The target is a DUF551 domain-containing protein. Its site spans helices, strands and loops, combining aromatic and aliphatic side chains with several acidic ones.

Target sequence: MTVINPIGYIKPERDPSGYWVHPDVPCLESNQEIEQWCDENNLECQAVYCQSDIDNFHPLWFSYFEEGDTNISAWEPTKPDGDGWFIAWIADNEDGPICMWVRPKNL

The starting design is a 73-residue minibinder that meets this site with its second helix, a long loop and its third helix.

Starting sequence: QLTPEDLEELRQVDPEEFMEEWKNPKGNLAGAVNPPGADRDPDSPIAIRWRERRQRRARIFRYLEEQRALAAQ

Predicted starting complex, target first:
């Protein structure tokens, strides 16, 4: 009963501002909780930061980082290299927008 | 342009480390990892604090990027 439904791909239903959290992702409030969640679910987790993913003339550079408009619907996070990646969340944090990509570990 | 507070922060950071950390933050990845429907009030104290921090750091990053570009001429 401890392994009920492994987290799997769901098409992101981003809200009007572009944010989304996979329904099987619990409330995770620290990097330690995130790392533990990844390990407990046998997931490889890789964060993609918006400021690393866009260039200096992307519209979000000005609207989000300089003007403080939190609408990131124009951001299409880049999938990491390799197969099996799907999005666990697209969220805001104190440094900027982040997309967490996950995939089952190769075991 | 940089504010007096921006200039004070700029004096206390390593420019290359700051620019690297801007592109690859090592901070809290959990930020707004909340169930759908979590409160995103743009006027909440945390939202204001995050927005102001991001704007200040973006101003500093832009300044450092411009200085690097001028030095390359």
């Amino acid at each position: 009963m401890t392994v009920i439904n492994p987290i799997g791909y769901i098409k992101p239903e981003r809200d009007p501002s572009g944010y989304w959290v996979h329904p099987d992702v619990p409330c995770l409030e620290s990097n330690q909780e995130i790392e533990q969640w990844c390990d407990e679910n046998n997931l490889e987790c890789q964060a993609v930061y918006c400021q690393s993913d866009i260039d200096n003339f992307h519209p979000l550079w000005f609207s989000y980082f300089e003007e403080g408009d939190t609408n990131i619907s124009a951001w299409e996070p880049t999938k990491p290299d390799g197969d099996g990646w799907f999005i666990a969340w697209i969220a805001d944090n104190e440094d900027g927008p982040i997309c967490m990509w996950v995939r089952p570990k190769n075991l | 342009q940089l504010t007096p507070e921006d200039l004070e922060e700029l004096r206390q950071v390593d420019p290359e480390e700051f620019m690297e950390e801007w592109k690859n933050p090592k901070g809290n990845l959990a930020g707004a990892v909340n169930p759908p429907g979590a409160d995103r009030d743009p006027d909440s104290p945390i939202a204001i604090r995050w927005r102001e921090r991001r704007q200040r750091r973006a101003r500093i990053f832009r300044y450092l990027e411009e200085q690097r570009a001028l030095a390359a001429q």

Every structure and binding outcome here is computed rather than measured. Each round makes replacements in the reference, the best design so far, and compares the result with it.

Round 1. After W22L+V33L+W50H, affinity for the target is predicted to be higher. L22 keeps the tryptophan's contact with target W61, gives up F65 and hydrogen-bonds to Q51 through its backbone. In the loop, L33 only grazes target L28, where valine lay against L28 and W89. H50 keeps target E94 but loses N93. Meanwhile, binder K23 and N24 gain hydrogen bonds to target S52 and N56, which may outweigh the lost packing. All three replacements enter the reference.

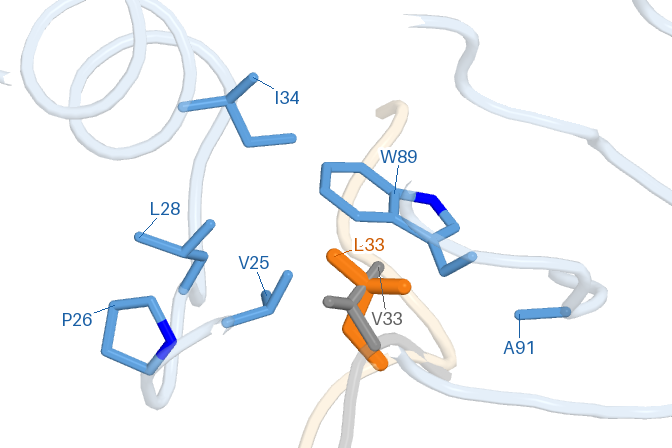
V33L near target L28, I34 and W89, with the old side chain gray, the new one orange and target residues blue. Dashes in these pictures mark polar contacts in a single prediction; the text counts only contacts that most of the models share.

Round 2. The predicted change in binding for G31D+R51E is a large decrease. Binder G31 sits at the edge of target D92 and N93, and binder R51, on the third helix, rests on target G68. The variant has no reliable placement, so its contacts are unknown. Added negative charge may be repelled by this acidic surface.

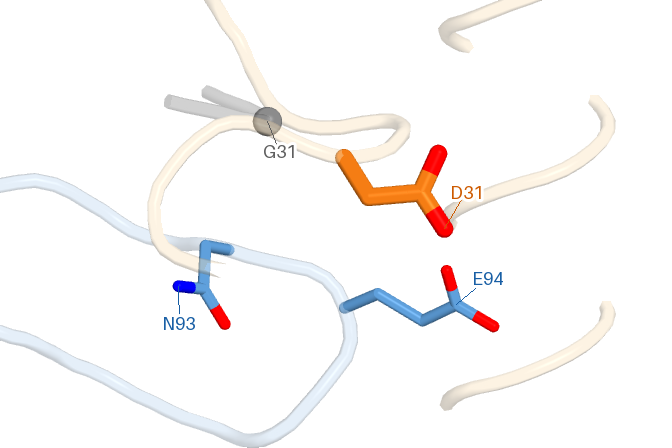
G31D near target N93 and E94.

Round 3. Should K23R+L29I be made, recognition of the target is expected to improve. At the end of the second helix, R23 keeps lysine's contacts with target S52, N56 and W61, and trades a hydrogen bond to the backbone of Q51 for one to that of I54. I29 still packs against target A47 and I98, but touches I34 instead of N31 and Y49. Its branched shape may suit this hydrophobic patch. Both replacements are carried forward.

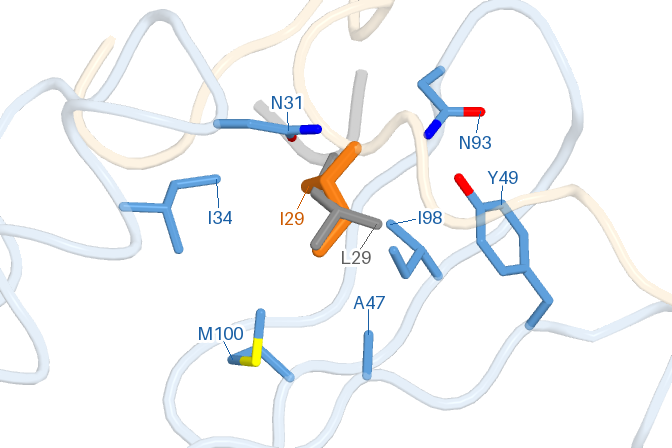
L29I among target I34, A47, Y49 and I98.

Round 4. After I29L+P42W, predicted affinity is lower. L29 returns to target N31 and Y49 and leaves I34. The loop tryptophan reaches target Y19, T70 and D92, where proline only brushed T70, yet binder A30 and R53 each lose a hydrogen bond. The result fits a preference for isoleucine at 29, though W42 could also be responsible.

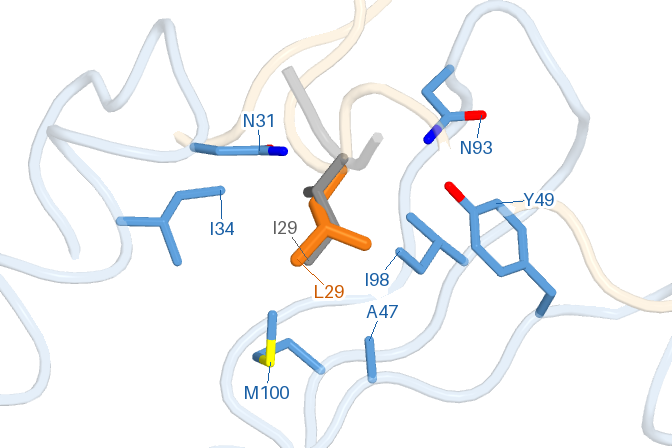
I29L among target N31, I34, Y49 and I98.

Round 5. For P25M+R40I, the computed change in binding is a steep drop. At the start of the loop, M25 keeps proline's contact with target Y49 and adds Q51 and S52, but loses D95. I40 makes no lasting contact, whereas arginine hydrogen-bonded to target Y19 and formed a salt bridge with D92. Losing that polar anchor, or proline's rigidity, could explain the drop.

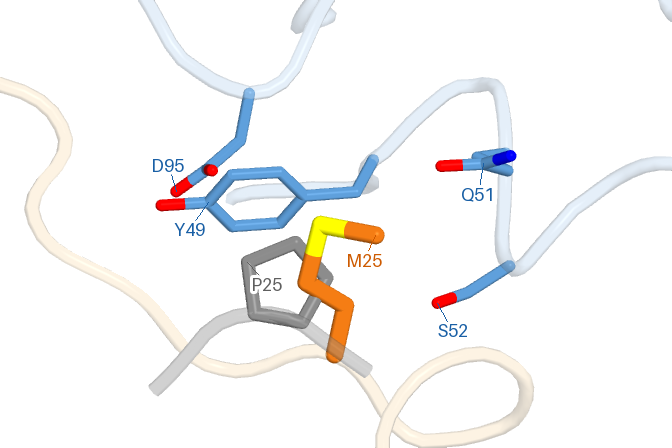
P25M near target Y49, Q51, S52 and D95.

Round 6. With L22I+R54F, recognition is expected to deteriorate sharply, and no dependable pose emerges. In the reference, L22 touches target W61. R54, on the third helix, forms a salt bridge with target D92, hydrogen-bonds to Y64 and the N93 backbone, and lies against E94 and D95. Phenylalanine offers neither the charge nor the hydrogen-bond donors for this network.

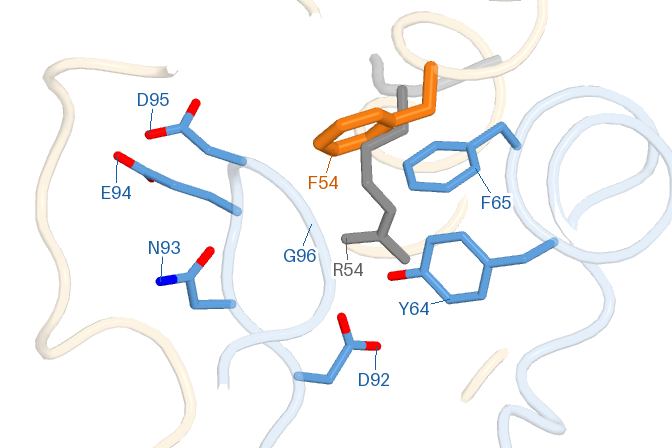
R54F near target Y64, D92, E94 and D95.

Round 7. After R23S+P25M, modelled affinity is much lower. S23 retains a backbone hydrogen bond to target S52 but loses I54, N56 and W61. M25 keeps target Y49 and D95, yet the binder shifts and its L22 also leaves W61. Serine may be too short to cover that aromatic ring, and methionine may loosen the loop.

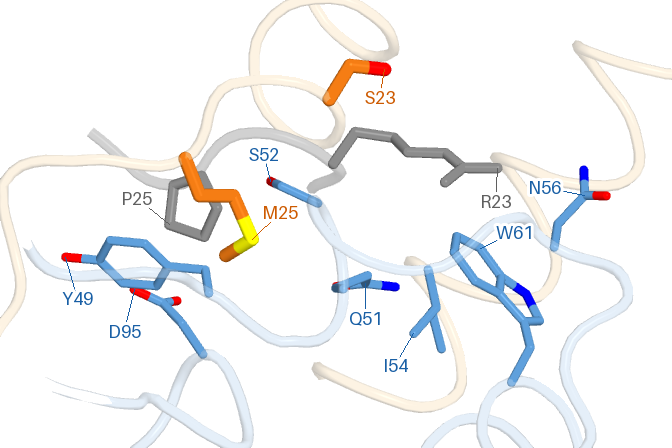
R23S+P25M near target Y49, S52, N56 and W61.

Round 8. The predicted effect of I29T+R54N is a large loss of binding. T29 adds a hydrogen bond to target N31 and touches Y49, but leaves the nonpolar I34 and A47. N54 exchanges arginine's whole network for a hydrogen bond to the backbone of target E94. These polar side chains seem too small to do the work of their predecessors.

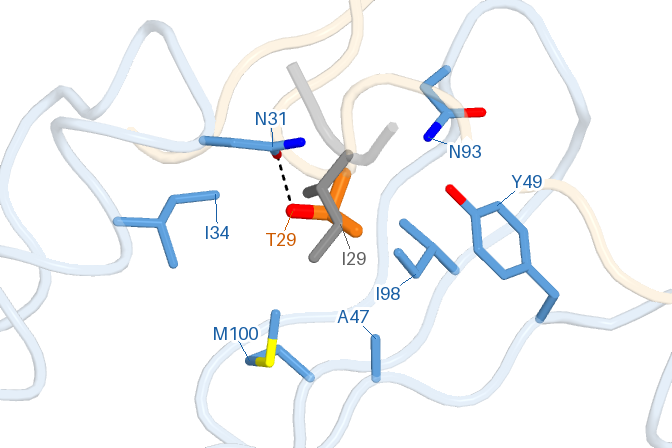
I29T among target N31, I34, A47 and I98.

Round 9. Should A32E+R54E be made, recognition is expected to worsen greatly. Binder A32 borders target D92 and N93, and R54 pairs with that same D92. The variant cannot be placed with confidence, plausibly because two new carboxylates would face the target's acidic D92–D95 stretch.

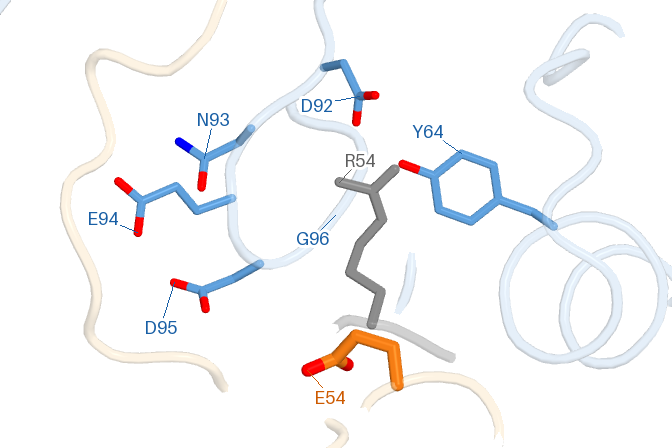
R54E near target D92, E94 and D95.

Round 10. After A30G+A32G+R54F, predicted affinity falls a long way. G30 loses alanine's packing on target S30 and its hydrogen bond to N31, while G32, like the alanine before it, only skims the surface. F54 finds target F65 and D95 but makes no polar bonds, and binder R53 loses its salt bridge to D95. Aromatic packing appears a poor exchange, although the glycines may also make the loop too flexible.

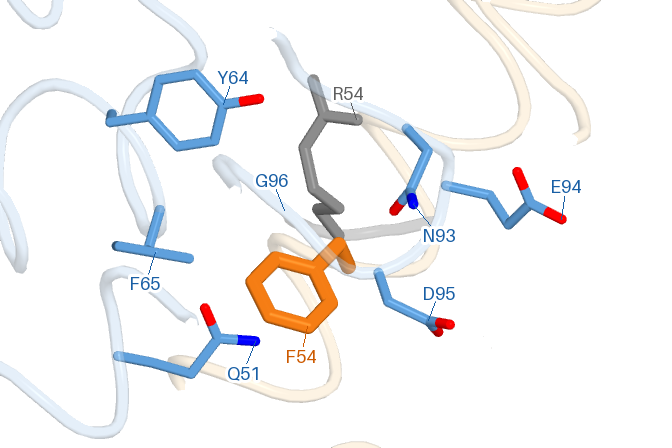
R54F near target Y64, F65 and D95.

Round 11. The modelled change in binding for L33I+R40S is a large decrease. Neither leucine nor isoleucine at 33 holds a steady contact here. S40 gives up arginine's bonds to target Y19 and D92 and gains nothing. As with I40, a shorter side chain seems unable to span the gap.

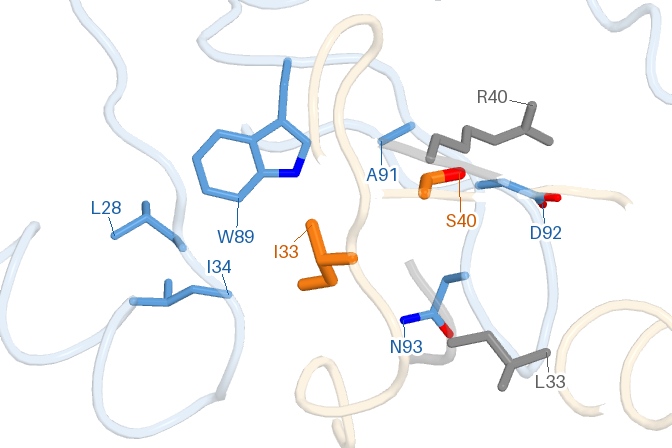
L33I+R40S near target L28, W89 and D92, with the old binder laid onto the new pose.

Round 12. With P25N+R51L, recognition is predicted to decline severely. The replacements remove the proline lying against target Y49 and D95 and the arginine over target G68. With no trustworthy pose, contacts cannot show which matters more.

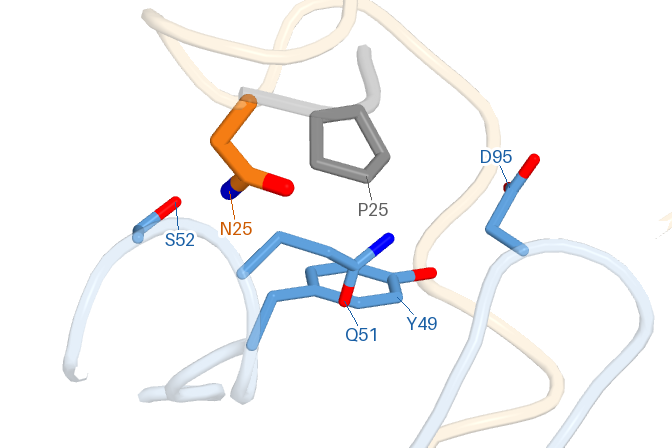
P25N near target Y49 and D95, with the variant laid onto the earlier design's pose.

Round 13. After P25I+R54G+R62Q, expected affinity is far lower, and the pose is again uncertain. Besides losing the proline, the binder gives up two arginines on its third helix: R54, which pairs with target D92, and R62, which pairs with target E66. Weaker charge complementarity is a likely contributor.

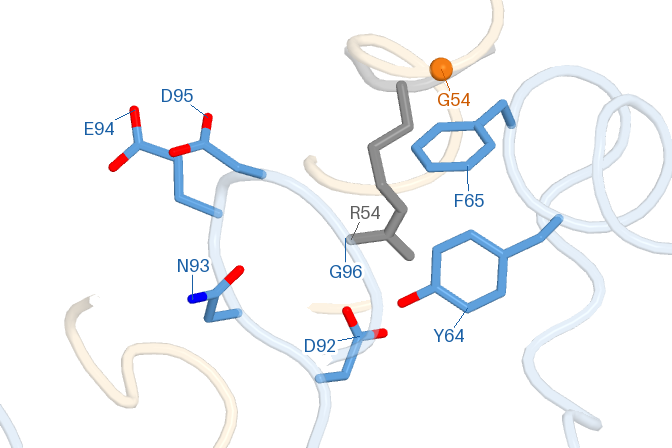
R54G near target Y64, D92 and N93.

Round 14. For G37E+Q55L+A58E, the predicted change is a major loss of binding, with no credible pose. In the reference, G37 lies close to target V21 and V25–C27, Q55 hydrogen-bonds to the backbone of target E66 and E67, and A58 touches F65 and E66. Leucine cannot make glutamine's side-chain bonds, and E58 would put like charges together.

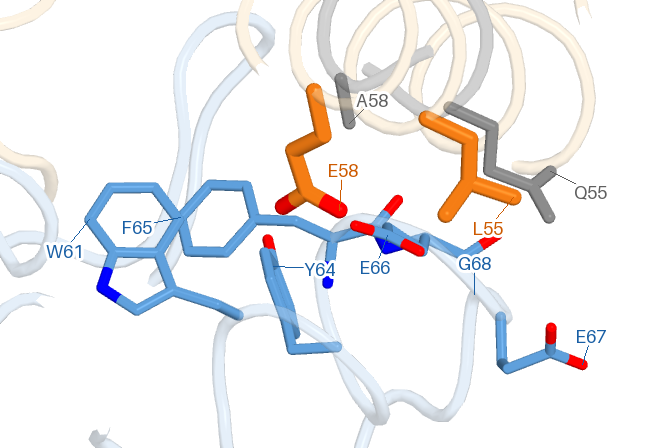
Q55L+A58E near target F65, E66 and E67, with the variant laid onto the earlier design's pose.

Round 15. Should A32L+A58M be made, recognition is predicted to improve. L32 makes only slight contact with target D92, much as alanine did. M58 keeps target F65 and E66 and extends to W61. A flexible, nonpolar side chain suits these aromatic rings and offers the likelier explanation, though it is not tested alone. Both replacements join the reference.

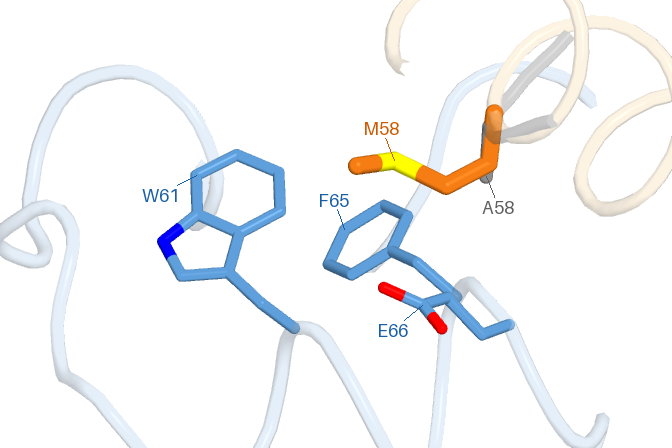
A58M against target W61, F65 and E66.

Round 16. After N28T+R62Y, computed affinity is much lower. In the loop, T28 preserves the backbone hydrogen bonds to target Y49 and N93. Y62 lies against target E66 but cannot form arginine's salt bridge, which makes the lost charge the more evident suspect.

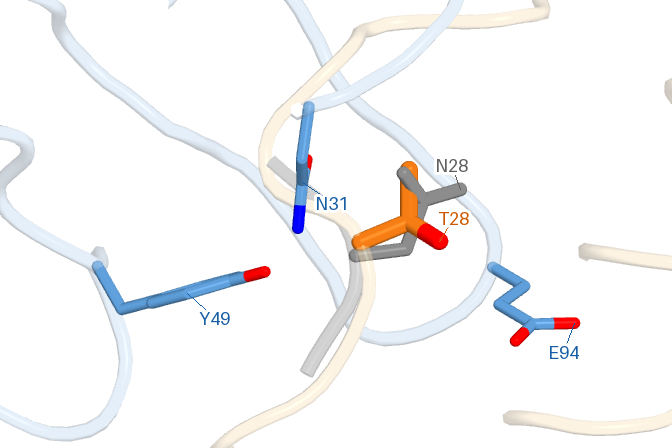
N28T near target N31, Y49 and E94.

Round 17. The predicted change in binding for N28Y+N34F is essentially none. Y28 keeps the backbone bond to target Y49, loses the one to N93 and packs against N31 and E35. Binder F34, like the asparagine it replaces, hardly meets the target. Gains and losses may cancel, and the reference stays as it is.

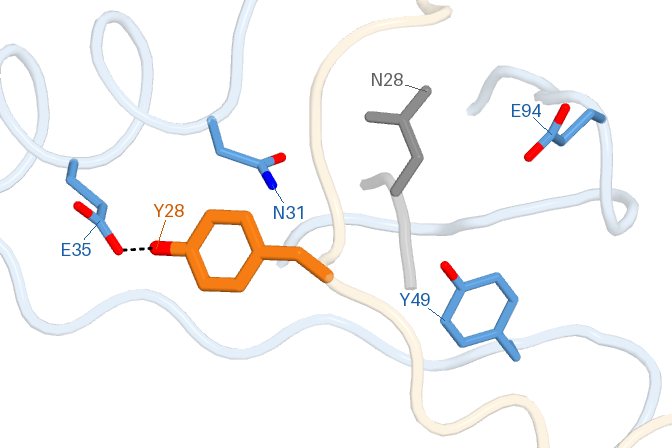
N28Y near target N31, E35 and Y49.

Round 18. With R23K+R40Q+H50W+R62Q, recognition is expected to suffer badly. K23 keeps most of arginine's contacts, and W50 adds target D92 and N93 to E94. However, Q40 leaves target Y19 and merely brushes D15, while Q62 reduces the salt bridge with target E66 to a hydrogen bond. Binder R54 also loses its packing on target E94 and D95. The changes at 40 and 62 are plausible causes, given earlier rounds.

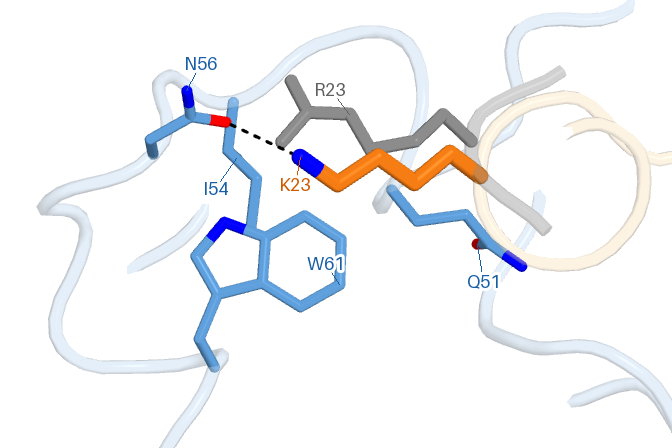
R23K near target Q51, N56 and W61.

Round 19. After E5A+E8A+R23L+R40Y, predicted affinity is higher. Positions 5 and 8, on the first helix, make no steady contact before or after, but removing their negative charges may help against an acidic target. L23 loses the bond to target N56 while keeping W61 and a backbone bond to S52, suggesting that bulk matters more than charge here. Y40 keeps target Y19, packs against and hydrogen-bonds to D92, and bonds to D15 through its backbone. Binder D39 now touches target D15, an apparently tolerated pairing of like charges. All four replacements are kept.

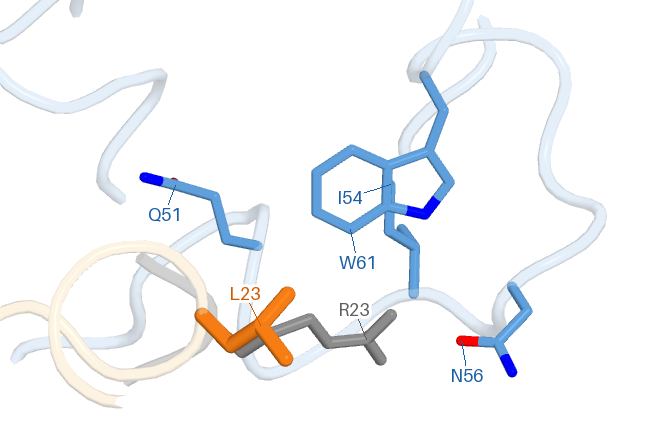
R23L near target Q51, N56 and W61.

The design from round 19 is the best overall, with a confidently modelled interface and predicted binding far better than at the start. It differs from the starting design by E5A+E8A+W22L+K23L+L29I+A32L+V33L+R40Y+W50H+A58M.

Final sequence: QLTPADLAELRQVDPEEFMEELLNPKGNIAGLLNPPGADYDPDSPIAIRHRERRQRRMRIFRYLEEQRALAAQ

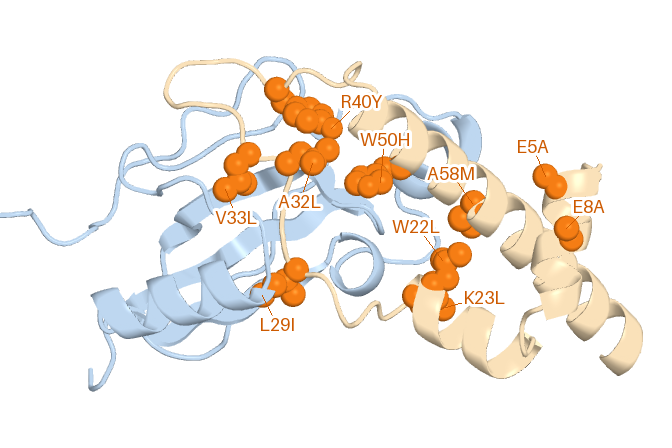
The final complex, with the target pale blue, the binder pale orange and side chains that differ from the start as orange spheres.

Because the replacements always come in groups, the preferences at individual positions are inferences. The predictions favor arginine at binder position 54, engaging target Y64 and D92–D95, and at 62, pairing with target E66. Every variant that replaces either is predicted to bind far worse, as is every one that replaces binder P25 or R51. Binder R53 and Q55 add further polar bonds along the third helix.

The predictions also favor nonpolar packing: isoleucine at 29 against target I34, A47 and I98, methionine at 58 against W61 and F65, and a side chain at 23 large enough to reach W61. Position 40 appears to need reach and hydrogen-bonding ability toward target Y19 and D92, which tyrosine or arginine provides. The changes to avoid are new acidic residues facing the target's acidic patches, shorter side chains at these anchors, and the exchange of a salt bridge for packing alone at 54 or 62.